# Mutating a nanobody against ribosomal protein uL23

The target is the bacterial large ribosomal subunit protein uL23.

Target sequence: MKDLYQVIRRPVVTEKSERLGAKENSVVFEVHRQATKHDIQRAVEKIFNVKVKRVRTLRMAKKRRRIQRGYALKKPSWKKAVVTLAEGHRIDFYEGVKA

Starting nanobody, numbered sequentially along the chain: EVQLLESGGGLVQPGGSLRLSCAASGFTSDRYIESWVRQAPGKGPEWVSGISDSGGSTYYADSVKGRFTISRDNSKNTLYLQMNSLRAEDTAVYYCARALLLDDWLVQVYRGQGTLVTVSS

A model of the two together, with the target as the first chain:
């Protein structure tokens, strides 16, 4: 994975991920499916100018949602990365930027 | 290393105006949204405004729309925030920042030291 900006897709911000951040100094990202733990660590360290203590990855199952006539695919399968930052390092997120 | 230096803060009466400046030096990327973020005493940081690296799109928080104007002088590599019709609730430390837009989220990459704006009688 050569372009570091292709590795990190988006932050994942939920009540669970926010508690994880408070307890373990971890941030959660959706990442490129082919990204390795090394790719993710490199990308986070270089892009956000932080040191990473460890990376955990999980493959998340696709989700479907009930609709008027059955089910529609709400979210395809994706790769989740939980990135634990070294002490004294953090990444800030802001939701809802609109043109 | 990127360095961001804010200036132009101060004490101003309600209804007044102030213009903030942010000088940038060092390496930067055209992937960033150039931004202003503020933090009022005892509160968490709040995104205020952003401008795309192409200069074609500007973004404002609802709380400042119509009162604040973001702009950039590419020849001086300087970001501006014109603040009009200031209110007491605009009192905060204002930071200029660089952020990546990832889906619906801005992720802050760099931030300056901040400049204090106090709006008080």

Nothing here comes from a measurement: every structure and outcome is a computed prediction.

## Leu102Arg and Asp103Glu

With Leu102Arg and Asp103Glu in the binder's CDR3 loop, predicted binding is weaker than for the starting design, our baseline. Originally, Leu102 rests against target Pro11 and Asp103 against target Arg10. Arginine puts a charge at a nonpolar contact and glutamate lengthens the acid, but the candidate cannot be placed reliably, so its contacts are unknown.

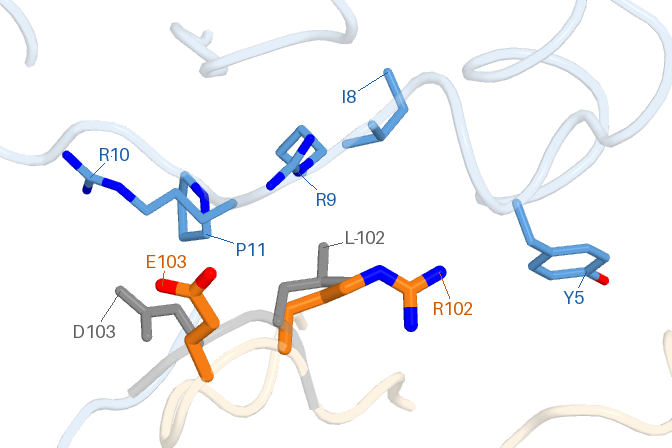
Leu102Arg and Asp103Glu near target Arg10 and Pro11, with old side chains gray, new ones orange and target residues blue. In every panel, a dashed line is a polar contact in that particular model; the text counts only contacts that most of the models share.

## Arg31Leu and Trp105Asn

The calculation disfavors Arg31Leu with Trp105Asn. In the baseline, Arg31 of CDR1 meets target Tyr5, while Trp105 of CDR3 spans target Pro11, Val13, Phe93, Tyr94 and Glu95. Small, polar asparagine probably cannot cover that patch, though no dependable complex emerges to show it.

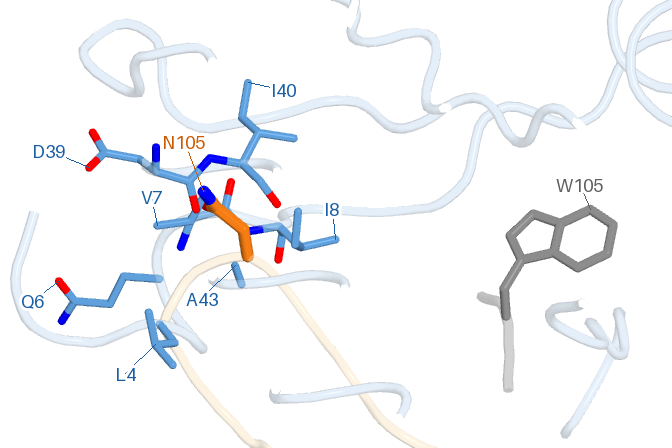
Trp105Asn overlaid on the baseline pose, with target Leu4, Val7, Ile8 and Ile40.

## Leu106Lys and Val107Met

Combining Leu106Lys and Val107Met in CDR3 ranks worse. Baseline Leu106 forms a backbone hydrogen bond with target Tyr94 and touches Val97, while binder Val107 sits against target Phe48 and Phe93. Lysine's charge or methionine's length may suit these nonpolar surfaces poorly, but the new arrangement is uncertain.

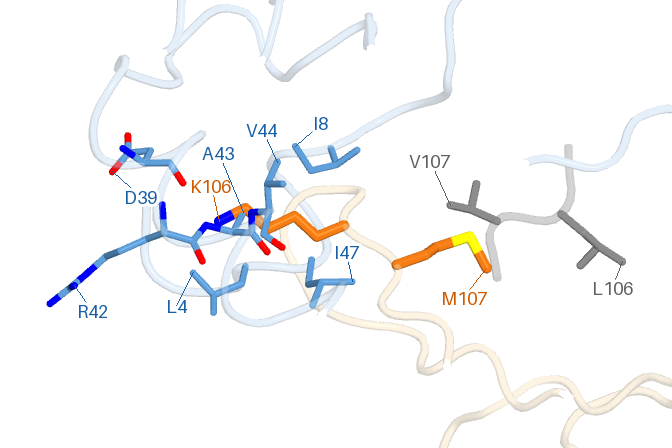
Leu106Lys and Val107Met overlaid on the baseline pose, with target Ile8, Ala43 and Ile47.

## Leu102Gly and Leu106Ile

Predicted affinity is lower with Leu102Gly and Leu106Ile. Glycine removes the side chain that meets target Pro11, and isoleucine moves a branch next to the backbone that bonds to target Tyr94. Either could matter, and the model settles on no clear placement.

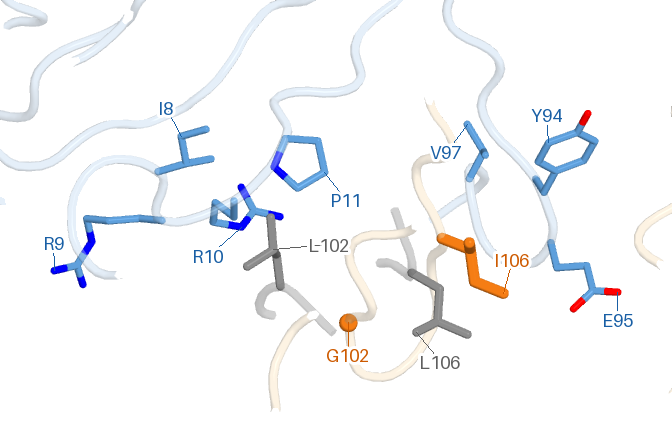
Leu102Gly and Leu106Ile near target Pro11, Tyr94 and Val97.

## Arg31Met and Val107Tyr

Arg31Met plus Val107Tyr weakens predicted binding. Methionine removes the charge beside target Tyr5, and tyrosine may be too large for valine's place against target Phe48 and Phe93. Without a trustworthy complex, crowding remains an inference.

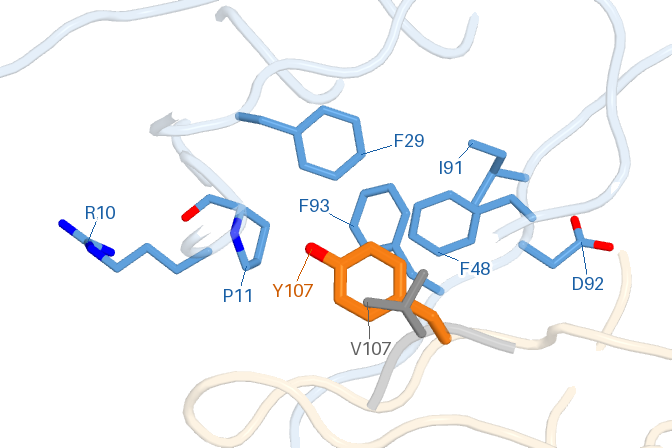
Val107Tyr among target Pro11, Phe29, Phe48 and Phe93.

## Tyr32Val and Leu106Met

The candidate carrying Tyr32Val and Leu106Met is disfavored. Binder Tyr32, in CDR1, has no persistent target contact, though it could support the loops. Methionine replaces the leucine beside target Val97 with a more flexible chain. The resulting geometry is too uncertain to explain the loss.

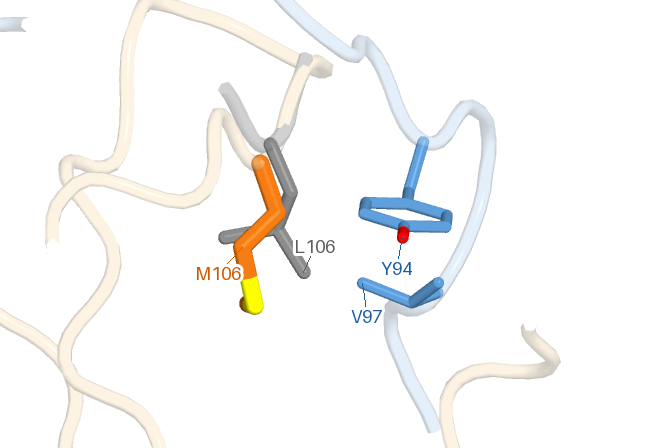
Leu106Met beside target Tyr94 and Val97.

## Leu100Glu and Asp103Pro

Together, Leu100Glu and Asp103Pro lower predicted affinity. Leu100 in CDR3 lies against target Tyr5, whose ring is probably a poor partner for a carboxylate. Proline restricts the binder's backbone near target Arg10. Neither new residue can be located with confidence.

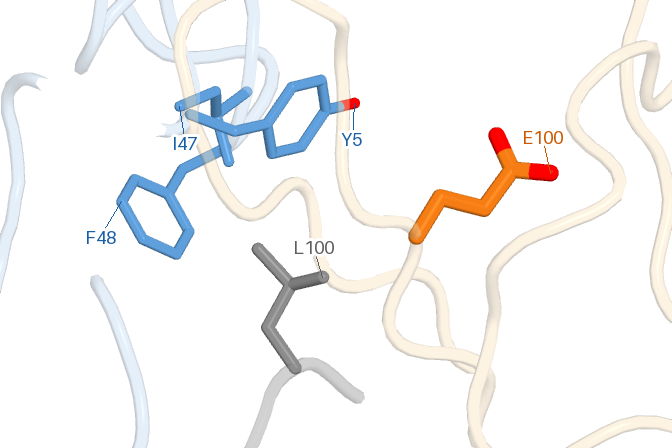
Leu100Glu overlaid on the baseline pose, with target Tyr5, Ile47 and Phe48.

## Arg31Gln and Tyr59Arg

Arg31Gln with Tyr59Arg ranks worse, so the starting design remains the baseline. There, Tyr59 of CDR2 lies along target Val97, Lys98 and Ala99. Arginine might be repelled by that lysine, and glutamine might cover target Tyr5 less well, but the candidate's binding mode is unresolved.

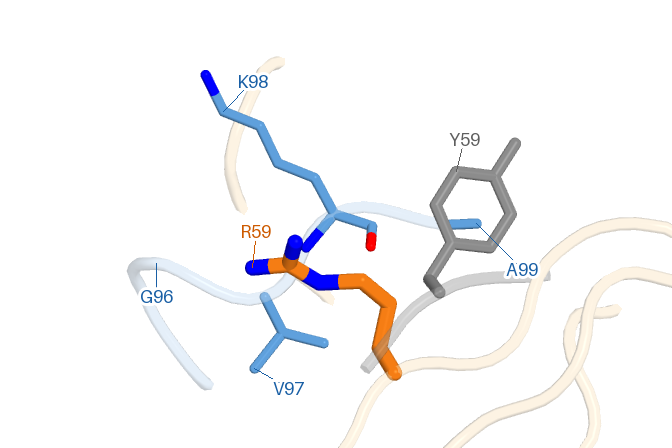
Tyr59Arg near target Val97, Lys98 and Ala99.

## Ser29Asp and Asp103Gly

Predicted binding is stronger with Ser29Asp and Asp103Gly, and both enter the baseline. In CDR1, Asp29 grazes target Tyr5, where serine has no steady contact. Gly103 only brushes target Arg9 and Arg10, giving up aspartate's closer contact with Arg10, while binder Leu106 gains packing against target Tyr94. Glycine's flexibility may let CDR3 settle better, although neither mutation is tested alone.

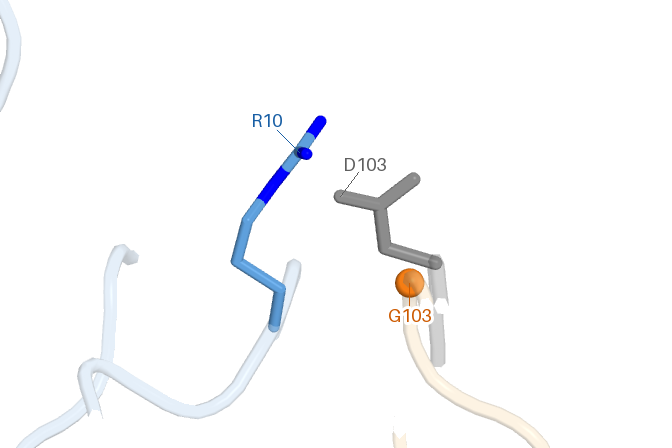
Asp103Gly beside target Arg10.

## Asp29Phe and Tyr110Arg

Asp29Phe and Tyr110Arg together rank far worse than the new baseline. Binder Asp29 only skims target Tyr5, Tyr110 of CDR3 has no lasting target contact, and the candidate lacks a reliable placement. The contacts do not explain so large a drop.

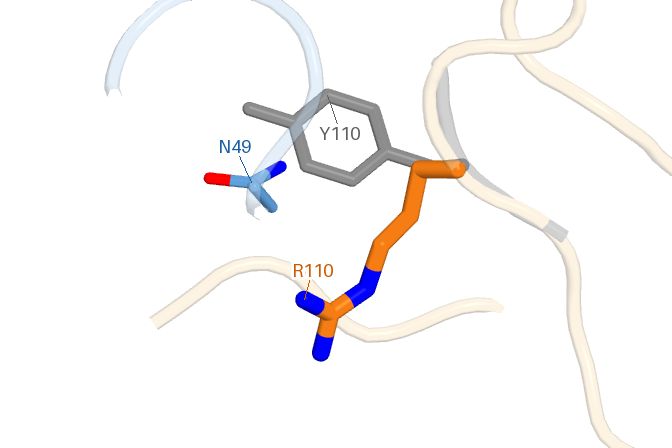
Tyr110Arg overlaid on the baseline pose, with target Asn49.

## Ala99Val and Gln108Glu

The CDR3 pair Ala99Val and Gln108Glu is favored by the calculation and carried forward. Binder position 99 makes no steady target contact in either form. Glu108 keeps glutamine's backbone hydrogen bond to target Asp92 and its hydrogen bond to target Tyr94. It also presses against Asp92, bringing like charges together. That is normally costly, but framework Arg111 gains a salt bridge to the same aspartate and may offset the repulsion.

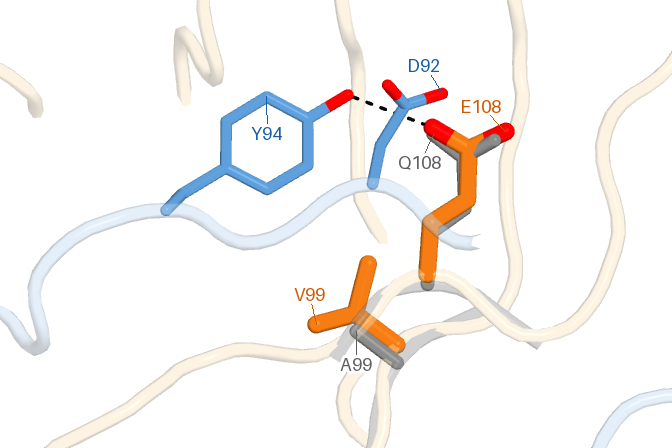
Ala99Val and Gln108Glu with target Asp92 and Tyr94.

## Arg31Ala and Tyr59Glu

Arg31Ala and Tyr59Glu give lower predicted affinity. Alanine loses arginine's contact with target Tyr5. Binder Tyr59 rests on target Ala99 in this baseline, whereas glutamate merely grazes target Val97. Reduced packing at either site could account for the result.

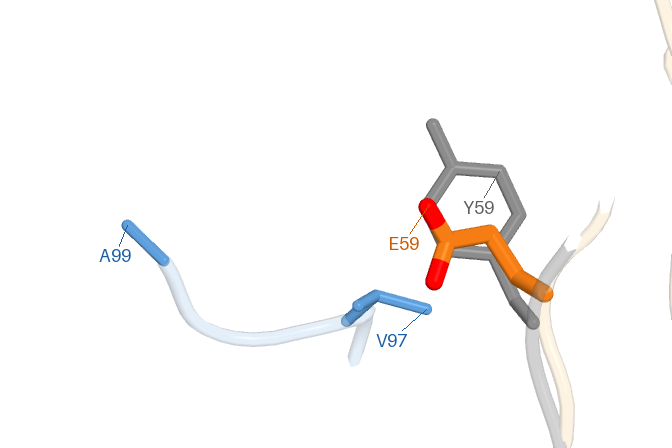
Tyr59Glu near target Val97 and Ala99.

## Arg31Tyr and Tyr59Phe

With Arg31Tyr and Tyr59Phe, the candidate ranks worse. Tyr31 still meets target Tyr5, but Phe59 trades the contact with target Ala99 for a faint one with Val97. Arginine's charge or tyrosine's hydroxyl may supply something that a ring alone does not.

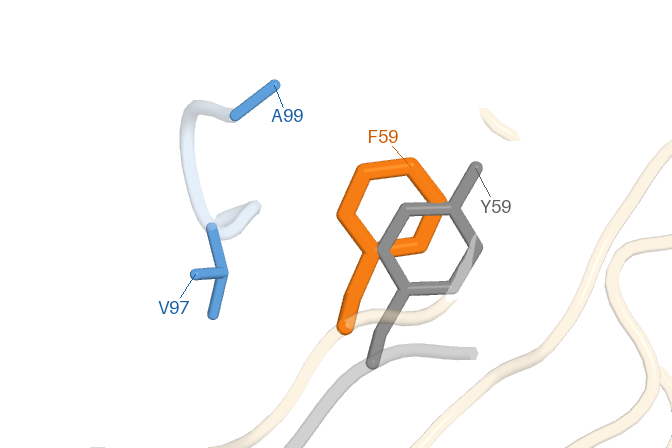
Tyr59Phe near target Val97 and Ala99.

## Leu100Ile and Val107Ala

Leu100Ile with Val107Ala raises predicted affinity and becomes the baseline. Ile100 keeps the contact with target Tyr5 and also reaches Phe48. Ala107 stays against target Phe48 and Phe93 but loses valine's contact with Pro11, and binder Val109 leaves Phe48. The smaller residue at 107 may allow isoleucine to approach, suggesting that fit matters more than bulk.

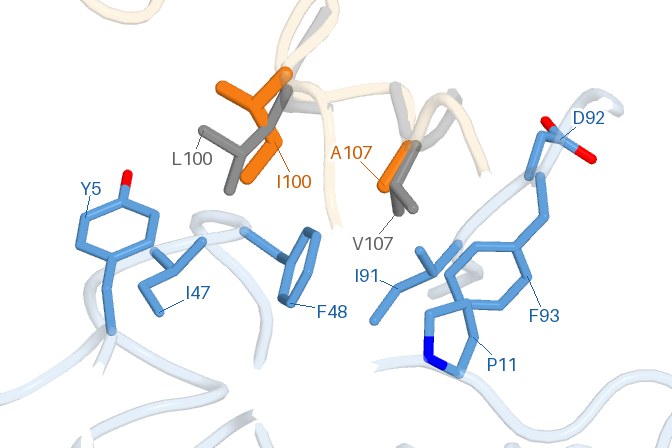
Leu100Ile and Val107Ala among target Tyr5, Pro11, Phe48 and Phe93.

## Thr28Ile and Trp105Tyr

Introducing Thr28Ile and Trp105Tyr makes predicted binding weaker. Position 28 in CDR1 has no stable target contact before or after. Tyr105 retains target Pro11, Val13, Tyr94 and Glu95 but misses Phe93, and target Phe48 switches from binder Ile100 back to Val109. Tryptophan's larger ring system probably fills this patch better.

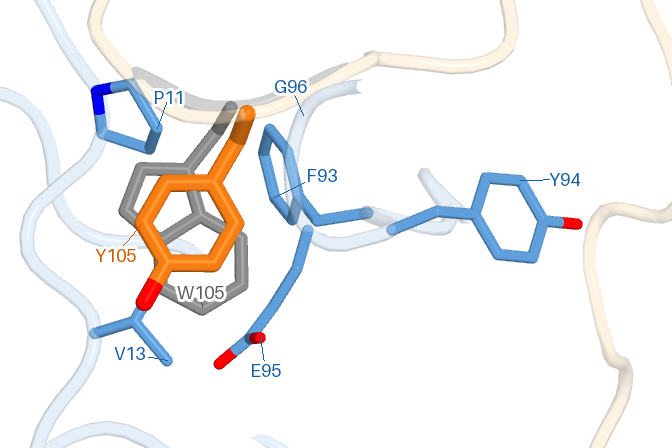
Trp105Tyr with target Pro11, Val13, Phe93, Tyr94 and Glu95.

## Ala107Ile and Glu108Arg

The calculation strongly disfavors Ala107Ile with Glu108Arg. Isoleucine adds bulk where alanine meets target Phe48 and Phe93. Arginine looks like a natural partner for target Asp92, but could repel binder Arg111, which already pairs with it. No convincing complex is available to check either idea.

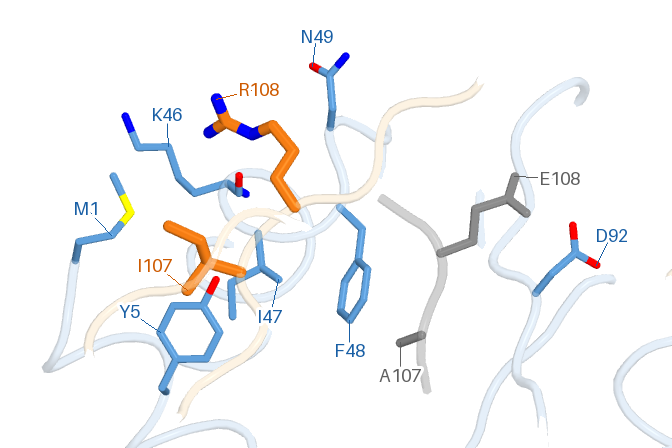
Ala107Ile and Glu108Arg overlaid on the baseline pose, with target Ile47, Phe48 and Asp92.

## Asp104His and Leu106Tyr

Predicted affinity is much lower with Asp104His and Leu106Tyr in CDR3. Their backbone hydrogen bonds, to target Gly96 and Tyr94 respectively, survive. However, Tyr106 lacks leucine's contact with Gly96, and binder Arg111 loses both its salt bridge to target Asp92 and its hydrogen bond to Tyr94. Binder Ile100 and Val109 gain contacts with target Ile47 and Phe48, respectively, which apparently fail to compensate.

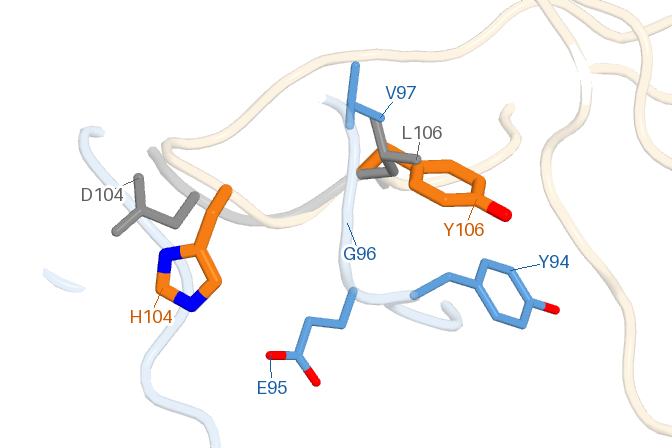
Asp104His and Leu106Tyr along target Tyr94, Glu95, Gly96 and Val97.

## Gly103Gln and Glu108Lys

Gly103Gln paired with Glu108Lys ranks far worse. Glutamine removes glycine's backbone freedom near target Arg9 and Arg10, while lysine reverses the charge beside target Asp92. The candidate's orientation is uncertain, but lysine, like arginine at 108, might disturb the salt bridge made by binder Arg111.

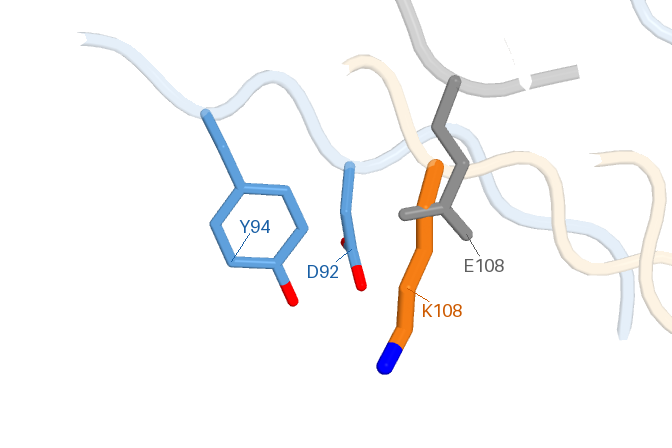
Glu108Lys beside target Asp92 and Tyr94.

## The resulting design

The best design carries Ser29Asp, Ala99Val, Leu100Ile, Asp103Gly, Val107Ala and Gln108Glu. It ranks far better than the start, and its interface is predicted with moderate confidence.

Final sequence: EVQLLESGGGLVQPGGSLRLSCAASGFTDDRYIESWVRQAPGKGPEWVSGISDSGGSTYYADSVKGRFTISRDNSKNTLYLQMNSLRAEDTAVYYCARVILLGDWLAEVYRGQGTLVTVSS

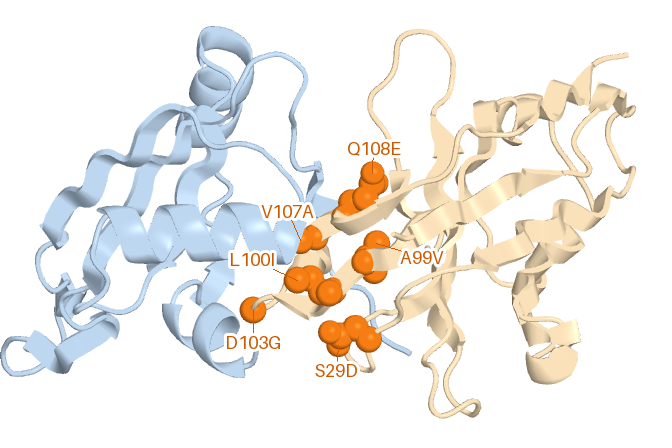
The final complex, with the target pale blue, the binder pale orange and side chains that differ from the start as orange spheres.

## What uL23 wants from a binder

The predictions favor a CDR3 whose backbone at 104, 106 and 108 hydrogen-bonds to target Gly96, Tyr94 and Asp92. Its preferred side chains are a broad aromatic tryptophan at 105, leucines at 102 and 106, isoleucine at 100 and a small alanine at 107. Together they cover a largely nonpolar target surface that includes Tyr5, Pro11, Val13, Phe48, Phe93 and Tyr94.

Around this core, framework Val37, Pro45 and Trp47 surround target Tyr94, binder Arg31 meets target Tyr5, and binder Tyr59 meets target Val97. The calculation also favors flexible glycine at 103 and glutamate at 108, with Arg111 bridging to target Asp92.

Disfavored candidates put positive charge at 108, add bulk at 107, shrink Trp105, place charges at 100 or 102, or replace Arg31, Tyr59 or Leu106. Because every mutation comes with a partner, each single-position preference remains an inference.